# Designing a minibinder against Sm D2

The target was small nuclear ribonucleoprotein Sm D2.

Target sequence: MSLLNKPKSEMTPEELQKREEEEFNTGPLSVLTQSIKNNTQVLINCRNNKKLLGRVKAFDRHCNMVLENVKEIWTEVPKSGKGKKKSKPVNKDRYISKMFLRGNSVIVVLRNPLIAGK

Starting binder: SRYEFAERAIAFFDPEYDKLSEKERKKLVEEFIELLAEPDDEAANKKIAKFLAEIFKKNGDKPSEDYYLEQIQ

Structure prediction before any mutation:
């Protein structure tokens, strides 16, 4: 029986826990559930123009999460000296072993197209 | 649940807090403060507040330590 079709006000504490599990397994956060379950990487696009490639160790319904072994990736456009000419973008990255990510910073979470952790 | 997340996040960062740079410690504290501001259950908030109080005790910031200890009661 799907608990997603039942009002929360009619649920016991056990039913609420099962609803959360069902929601995380079948809902929009399922990619995070699978990352934890399989110890695989996800790619996260963030509002600060950075991408994060890492493993999810925990998350909540607001998409707050803690990440491990994160490669933070971004692009910078160096300011040239005088003039308004476009400079070539430069790709930057850094390693972050443990990271707290606020859910309001997340645009999208994608399964890593190159499966790491196998 | 948010209590489970808070518990896991604290356990994840607590052993490494002292190894973080000053900038990283400051950012982590800000993240937990903002997490405390989200609507959720009282048990989760007390867990986060206890962690923050311990941090501010380590930093010698007694006013902040006392503020978060009040959240536990």
């Amino acid at each position: 029986m799907s608990l997603l079709n039942k009002p929360k006000s009619e649920m016991t504490p056990e039913e609420l826990q099962k609803r959360e599990e069902e929601e995380f397994n079948t809902g929009p956060l399922s990619v995070l559930t699978q990352s934890i379950k399989n110890n695989t990487q996800v790619l996260i696009n963030c509002r600060n123009n950075k991408k994060l490639l890492g493993r999810v160790k925990a998350f909540d319904r607001h998409c707050n999460m803690v990440l491990e072994n994160v490669k933070e990736i971004w692009t910078e456009v160096p300011k040239s000296g005088k003039g308004k000419k476009k400079s070539k973008p430069v790709n930057k990255d850094r390693y972050i072993s443990k990271m707290f990510l606020r859910g309001n910073s997340v645009i999208v979470v994608l399964r890593n197209p190159l499966i790491a952790g196998k | 649940s948010r209590y489970e997340f808070a518990e896991r996040a604290i356990a994840f960062f607590d052993p490494e807090y002292d190894k973080l740079s000053e900038k990283e410690r400051k950012k982590l504290v800000e993240e937990f403060i903002e997490l405390l501001a989200e609507p959720d259950d009282e048990a989760a908030n007390k867990k986060i507040a206890k962690f923050l109080a311990e941090i501010f005790k380590k930093n010698g910031d007694k006013p902040s330590e006392d503020y978060y200890l009040e959240q536990i009661q």

All structures and binding effects described here came from computation rather than measurement.

## The N-terminus and the loops

In trial 1, with Ser1 to Gly and Glu38 to Asp, the binder was predicted to hold the target about as firmly as before. Gly1 kept the backbone hydrogen bond to target Glu20. The shorter loop residue Asp38 traded target Asn64 and Arg102 for a salt bridge with Arg61 and a hydrogen bond to His62, and binder Asp40 also paired with that Arg61. The exchange apparently balanced out, and the starting binder remained the working design.

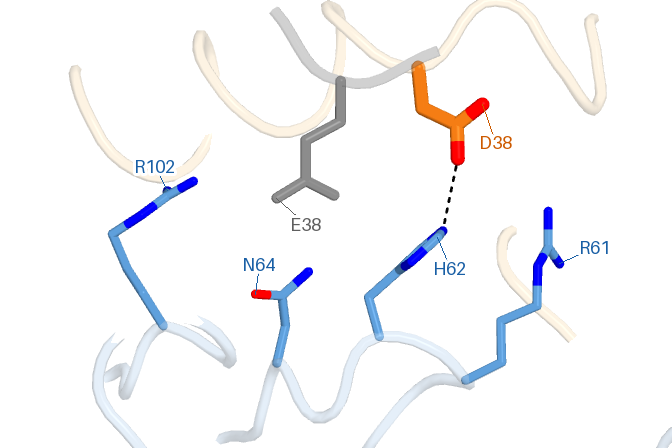
Glu38 to Asp, with the old side chain in gray, the new one in orange, and target Arg61, His62, Asn64 and Arg102 in blue. Here and below, any dashes link polar atoms that lie close in one sampled model; a bond that most other predictions lack is treated as absent in the text.

Trial 2 combined Ser1 to Phe, Glu16 to Arg and Glu31 to Asp, and the predicted effect on binding was unfavorable. Binder Glu16, in a loop, and Glu31, in helix 2, had formed salt bridges with target Lys98 and Arg102, respectively. The variant could not be placed reliably, so repulsion between the new arginine and target Lys98 was only one possible cause.

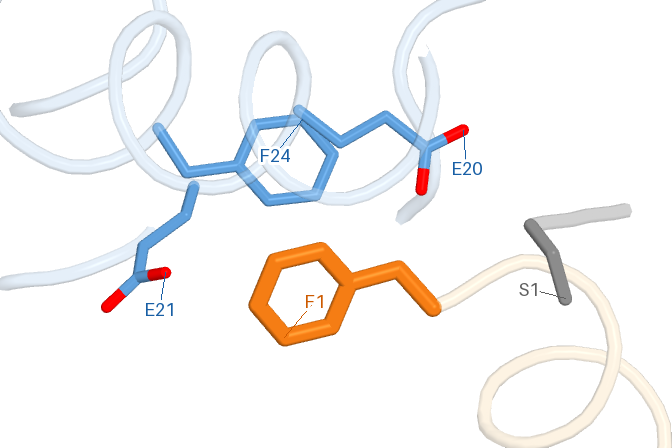
Ser1 to Phe, with target Glu20, Glu21 and Phe24.

## Helices 1 and 2 against the target's strands

Trial 3 assessed Ser1 to His with Phe12 to Tyr, and modelled binding was weaker than that of the working design. Binder Phe12, in helix 1, had rested against target Lys57, Val66, Leu67, Glu68 and Lys98, with a backbone hydrogen bond to Lys98. Tyrosine's extra hydroxyl may have fitted poorly there, though no dependable complex emerged to show it.

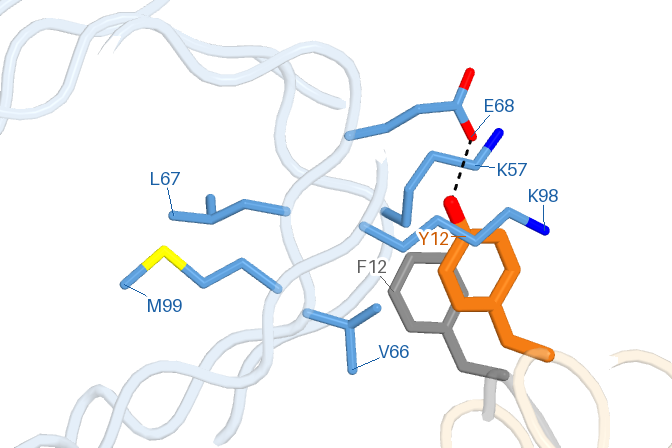
Phe12 to Tyr, with target Lys57, Val66, Glu68 and Lys98.

In trial 4, as a result of Leu28 to Phe and Glu31 to Asp, predicted affinity fell. In helix 2, Leu28 had only grazed target Phe100, while Glu31 had leaned on that ring and paired with target Arg102. Added bulk or a shorter acid could have disturbed this arrangement, but the variant's position was uncertain.

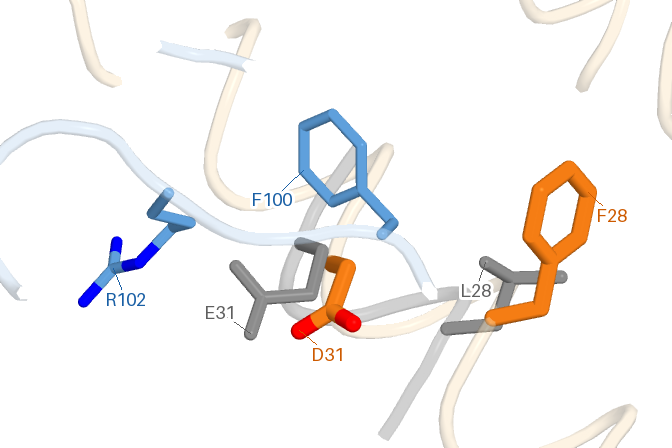
Glu31 to Asp and Leu28 to Phe, with target Phe100 and Arg102.

In trial 5, with Phe12 to Pro and Glu31 to Ser, the binder was predicted to hold the target far less firmly, and it found no clear placement. Proline removed a well-packed aromatic ring and, lacking an amide hydrogen, probably distorted helix 1. Serine also removed the charge that had paired with target Arg102.

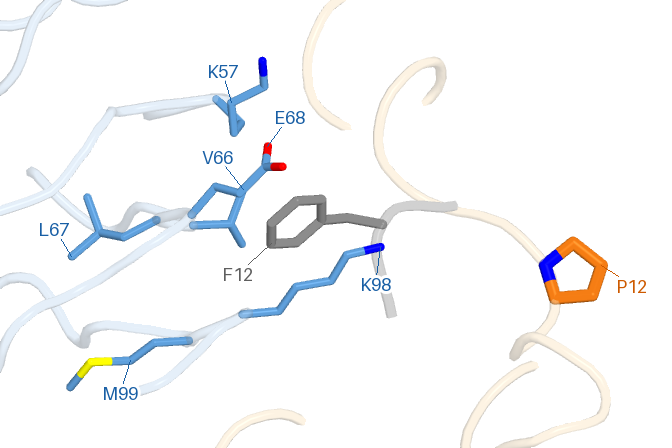
Phe12 to Pro, overlaid on the working design's pose, with target Lys57, Val66, Glu68 and Lys98.

Trial 6 paired Phe12 to Tyr with Glu34 to Lys, which was computed to be unfavorable for binding. The lysine reversed a helix 2 charge that had formed a salt bridge with target Arg102. No trustworthy structure resulted, but a second setback involving Tyr12 cast suspicion on the hydroxyl.

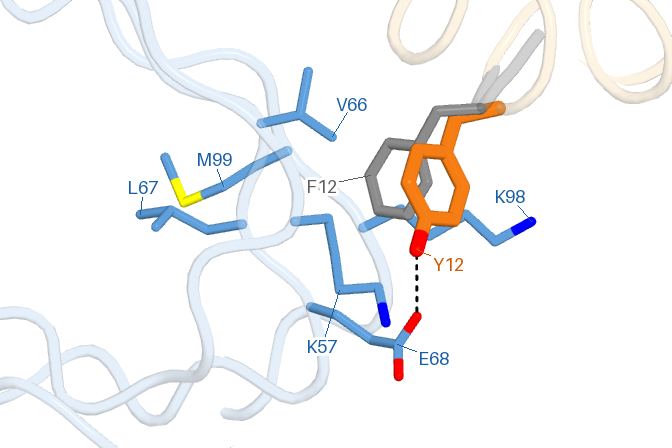
Phe12 to Tyr, with target Val66, Leu67, Glu68 and Lys98.

Trial 7 assessed Asp18 to Asn with Phe32 to Leu, and predicted binding was weaker than that of the working design. Binder Asp18, in a loop, had made no lasting target contact, whereas Phe32 in helix 2 had lain against target Phe100. Losing that aromatic pairing was a plausible cause, although the new interface could not be resolved.

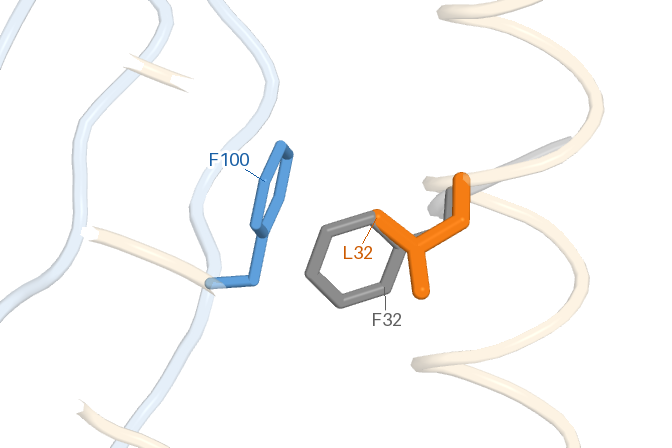
Phe32 to Leu, with target Phe100.

In trial 8, Phe5 to Leu, Glu16 to Gln and Phe32 to Asp led to a loss of computed affinity. Binder Phe5, in helix 1, had covered target Ala58 to Asp60, Asn64 to Val66, and Phe100. Leucine offered less surface, Gln16 could not form a salt bridge with target Lys98, and Asp32 put a charge at a hydrophobic contact. Any of these could have contributed, and the variant had no convincing pose.

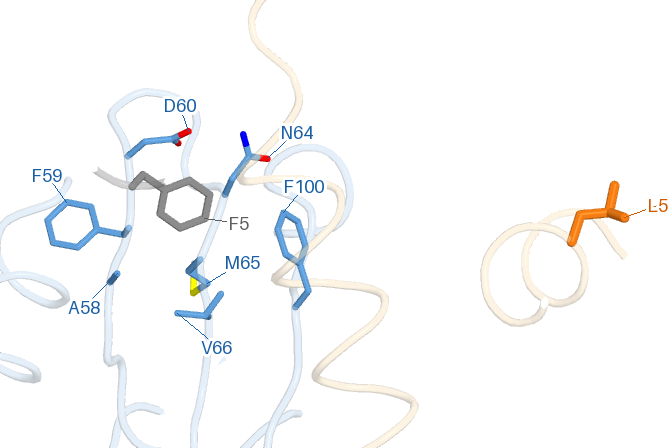
Phe5 to Leu, overlaid on the working design's pose, with target Ala58, Phe59, Val66 and Phe100.

In trial 9, with Ser1 to Asp and Glu31 to Ser, the binder was expected to hold the target about as firmly as the working design, which stayed unchanged. Asp1 lost the hydrogen bond to target Glu20 and merely brushed target Phe24 and Phe59 to Arg61. Ser31 still touched target Phe100 but gave up the salt bridge with Arg102, suggesting that this ion pair was dispensable.

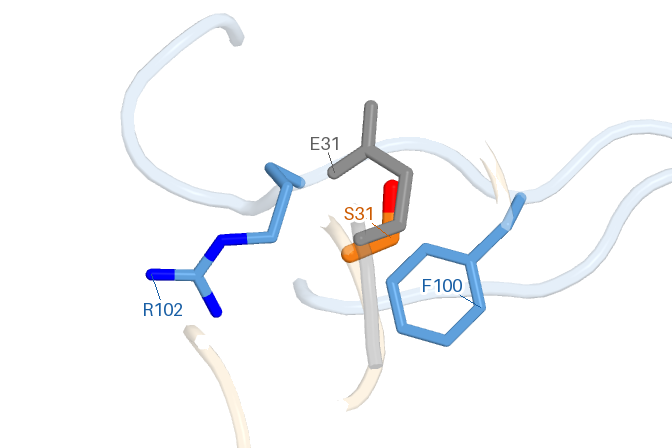
Glu31 to Ser, with target Phe100 and Arg102.

Trial 10 introduced Phe5 to Tyr and Glu16 to Tyr, and the predicted effect was strongly unfavorable. The first added a hydroxyl to the ring seated among target Ala58, Phe59 and Val66, and the second removed the acid paired with target Lys98. Burying a hydroxyl without a partner could have been costly, but no reliable geometry was available to confirm this.

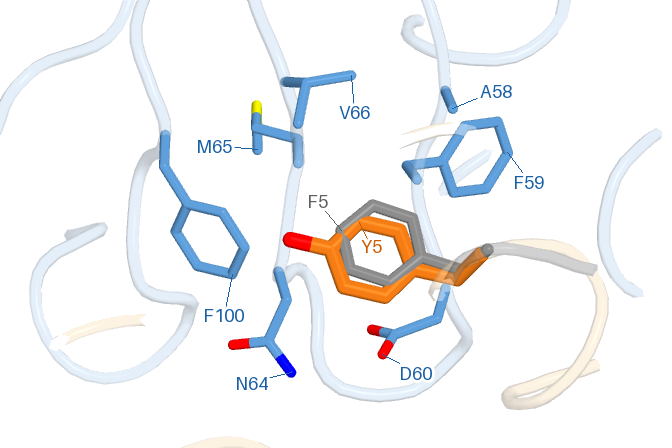
Phe5 to Tyr, overlaid on the working design's pose, with target Ala58, Phe59, Val66 and Phe100.

## In and around the hydrophobic patch

Trial 11 assessed Arg2 to Lys, Tyr17 to Phe and Glu34 to Lys, and predicted binding was stronger than that of the working design. Binder positions 2, in helix 1, and 17, in a loop, made no persistent target contact before or after. Lys34 lay against target Arg102 in place of the former salt bridge, and binder Leu28 took over from Phe32 against target Phe100. These contacts did not readily explain the gain, and no single substitution could be credited. All three were carried into the working design.

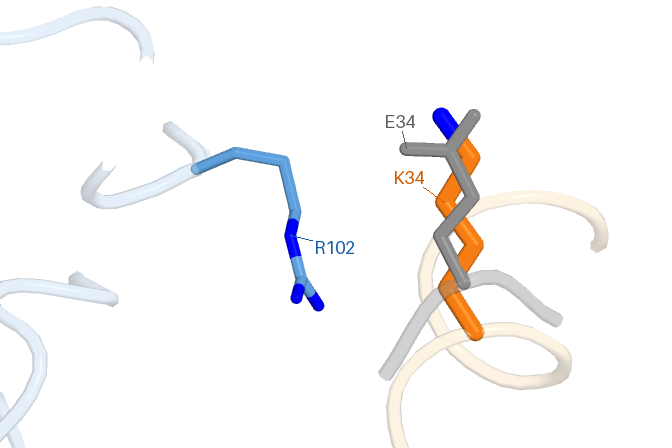
Glu34 to Lys, with target Arg102.

In trial 12, as a result of Ile10 to Leu, Val29 to Ile and Glu30 to Lys, modelled affinity declined. None of these positions in helices 1 and 2 engaged the target steadily in either version, so the contacts left the result unexplained.

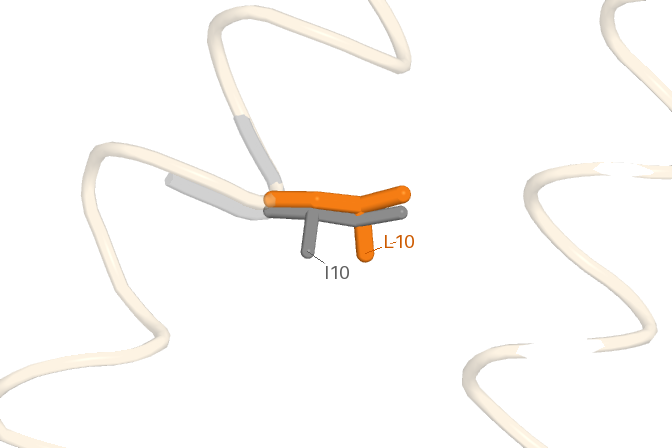
Ile10 to Leu, with no target residue near enough to draw.

In trial 13, with Ser1 to Arg and Ala9 to Ile, the binder was predicted to hold the target far less firmly. Binder Ala9 had sat between Phe5 and Phe12 on helix 1, just reaching target Val66. A bulky, branched isoleucine might have kept those rings from settling. However, the variant had no well-defined placement, and Arg1 might also have contributed.

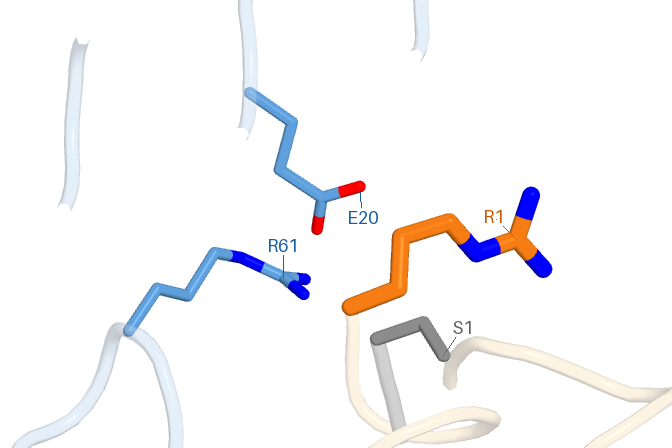
Ser1 to Arg, with target Glu20 and Arg61.

Trial 14 combined Phe12 to Tyr, Glu16 to Trp and Glu31 to Gln, with an unfavorable computed effect. Tyr12 gained a hydrogen bond to target Glu68 but lost the packing against Leu67 and Glu68 and the backbone bond to Lys98. Trp16 still touched target Lys98, without a salt bridge. Gln31 lost target Arg102 but stayed against Phe100 and bonded to its backbone, while binder Phe32 returned to that ring. The new contacts apparently did not repay those lost.

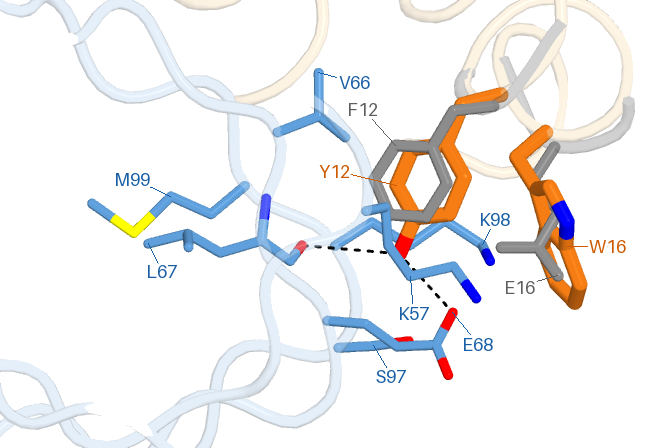
Phe12 to Tyr and Glu16 to Trp, with target Lys57, Val66, Glu68 and Lys98.

## The surface around target Phe100 and Arg102

Trial 15 assessed Glu38 to Leu with Ile72 to Leu, and predicted binding was far weaker than that of the working design. Leu38 removed a loop salt bridge with target Arg102, while Ile72 in helix 4 had had no regular target partner. The loss of an acid near that arginine was a possible explanation, but the complex could not be modelled with confidence.

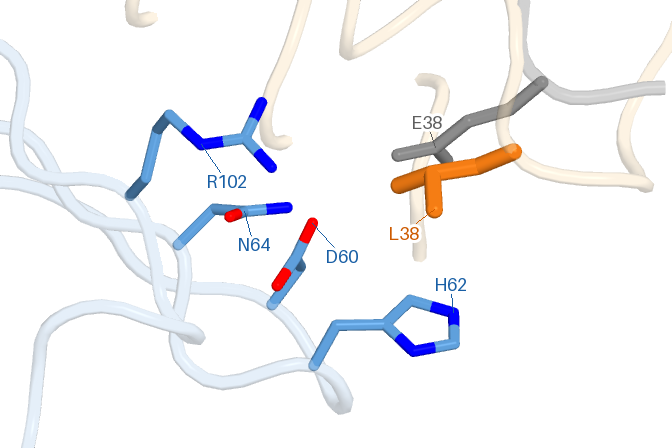
Glu38 to Leu, with target Asp60, His62, Asn64 and Arg102.

In trial 16, Phe13 to Glu and Leu35 to Phe brought a loss of predicted affinity. Binder Phe13, in helix 1, had nestled against target Val66, Lys98, Met99 and Phe100, whereas Glu13 made only a hydrogen bond to the Phe100 backbone. In helix 2, Phe35 lost leucine's faint contact with target Asn64 and Arg102. The binder shifted, bringing its Phe32 and Leu36 onto target Phe100 while its Phe5 left target Val66. Replacing a packed ring with a charge seemed the likeliest cost.

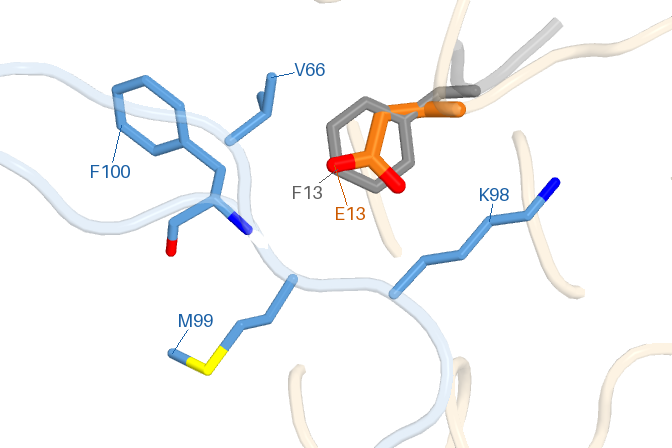
Phe13 to Glu, with target Val66, Lys98, Met99 and Phe100.

In trial 17, with Glu38 to Leu and Asn45 to Asp, the binder was predicted to hold the target far more firmly, and both substitutions entered the working design. Asn45 in helix 3 had had no stable target partner, but Asp45 formed a salt bridge with target Arg102, to which Leu38 now made a backbone hydrogen bond. The binder settled into a different pose, with its Phe32 and Leu36 replacing Leu28 against target Phe100 and its Asp40 meeting target Asn104. Binder Phe5 left target Val66, and binder Glu16 lost its salt bridge with target Lys98.

The same Leu38 had appeared in trial 15 with the opposite outcome. The contrast suggested that removing the loop's acid was acceptable when helix 3 supplied another for target Arg102, though Asp45 was never tried alone.

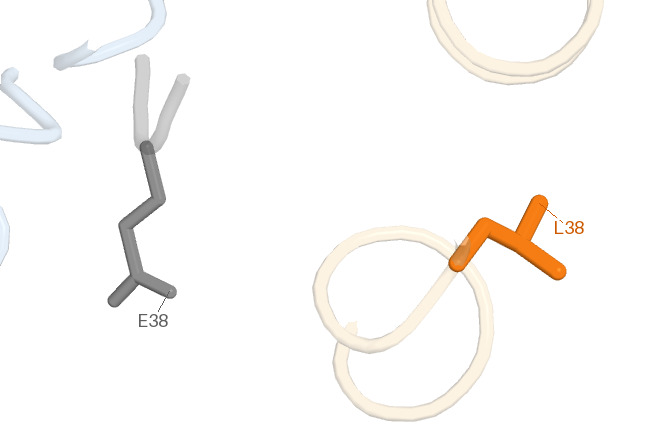
Glu38 to Leu, with the earlier binder overlaid on the variant's pose and no target residue near enough to draw.

Trial 18 paired Phe12 to Tyr with Ala44 to Val, and the predicted effect was strongly unfavorable. Binder Ala44, next to Asp45 in helix 3, had lightly touched target Arg102. Valine might have crowded that salt bridge, adding to the suspected cost of Tyr12, but no credible pose was obtained.

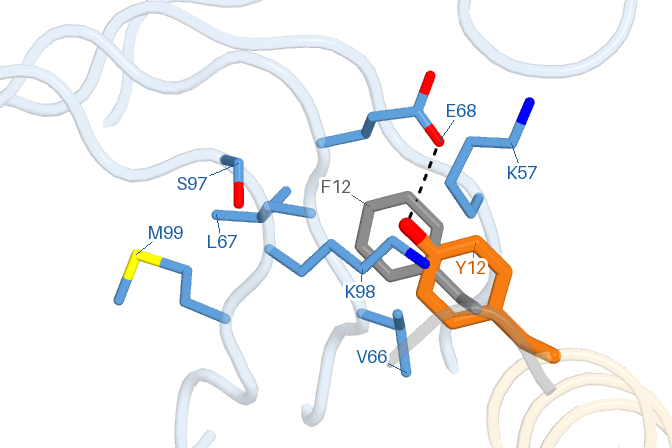
Phe12 to Tyr, with target Lys57, Val66, Glu68, Ser97 and Lys98.

## The whole interface

The best design overall came from trial 17 and was predicted to bind far better than the starting binder, with a confidently modelled interface. It carried Arg2 to Lys, Tyr17 to Phe, Glu34 to Lys, Glu38 to Leu and Asn45 to Asp.

Final binder: SKYEFAERAIAFFDPEFDKLSEKERKKLVEEFIKLLALPDDEAADKKIAKFLAEIFKKNGDKPSEDYYLEQIQ

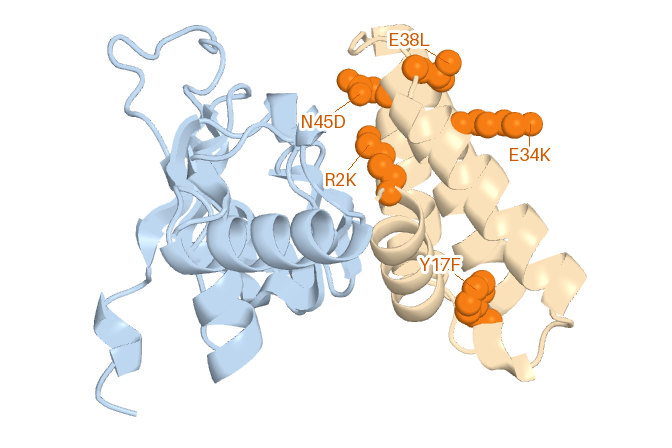
The final complex, with the target in pale blue, the binder in pale orange and the side chains that differ from the start as orange spheres.

The predictions favored phenylalanine at binder positions 5, 12 and 13, spread across the target's strands from Ala58 and Val66 to Lys98 and Phe100. They also favored a hydrophobic surround for target Phe100, supplied by binder Phe32, Leu36, Ile48 and Leu52. Target Arg102 appeared best served by well-placed acids, at binder positions 40 and 45, together with a backbone hydrogen bond from position 38.

Further contacts completed the modelled interface, although no trial tested them. Binder Phe56 lay against target Lys98, and binder Tyr67 against target Arg94 and Ile96. Binder Tyr68 bonded to the backbone of target Phe100, and binder Glu70 paired with target Arg94.

The predictions disfavored every variant that replaced binder Phe5, Phe12, Phe13 or Phe32, even with tyrosine at 5 or 12. They also disfavored those that put branched side chains at binder Ala9 or Ala44, or removed the acid at 38 without supplying another. Because substitutions always came in groups, these preferences remained inferences. Together they pointed to a binder that kept its aromatic face intact, kept closely neighboring alanines small and offered negative charge to target Arg102.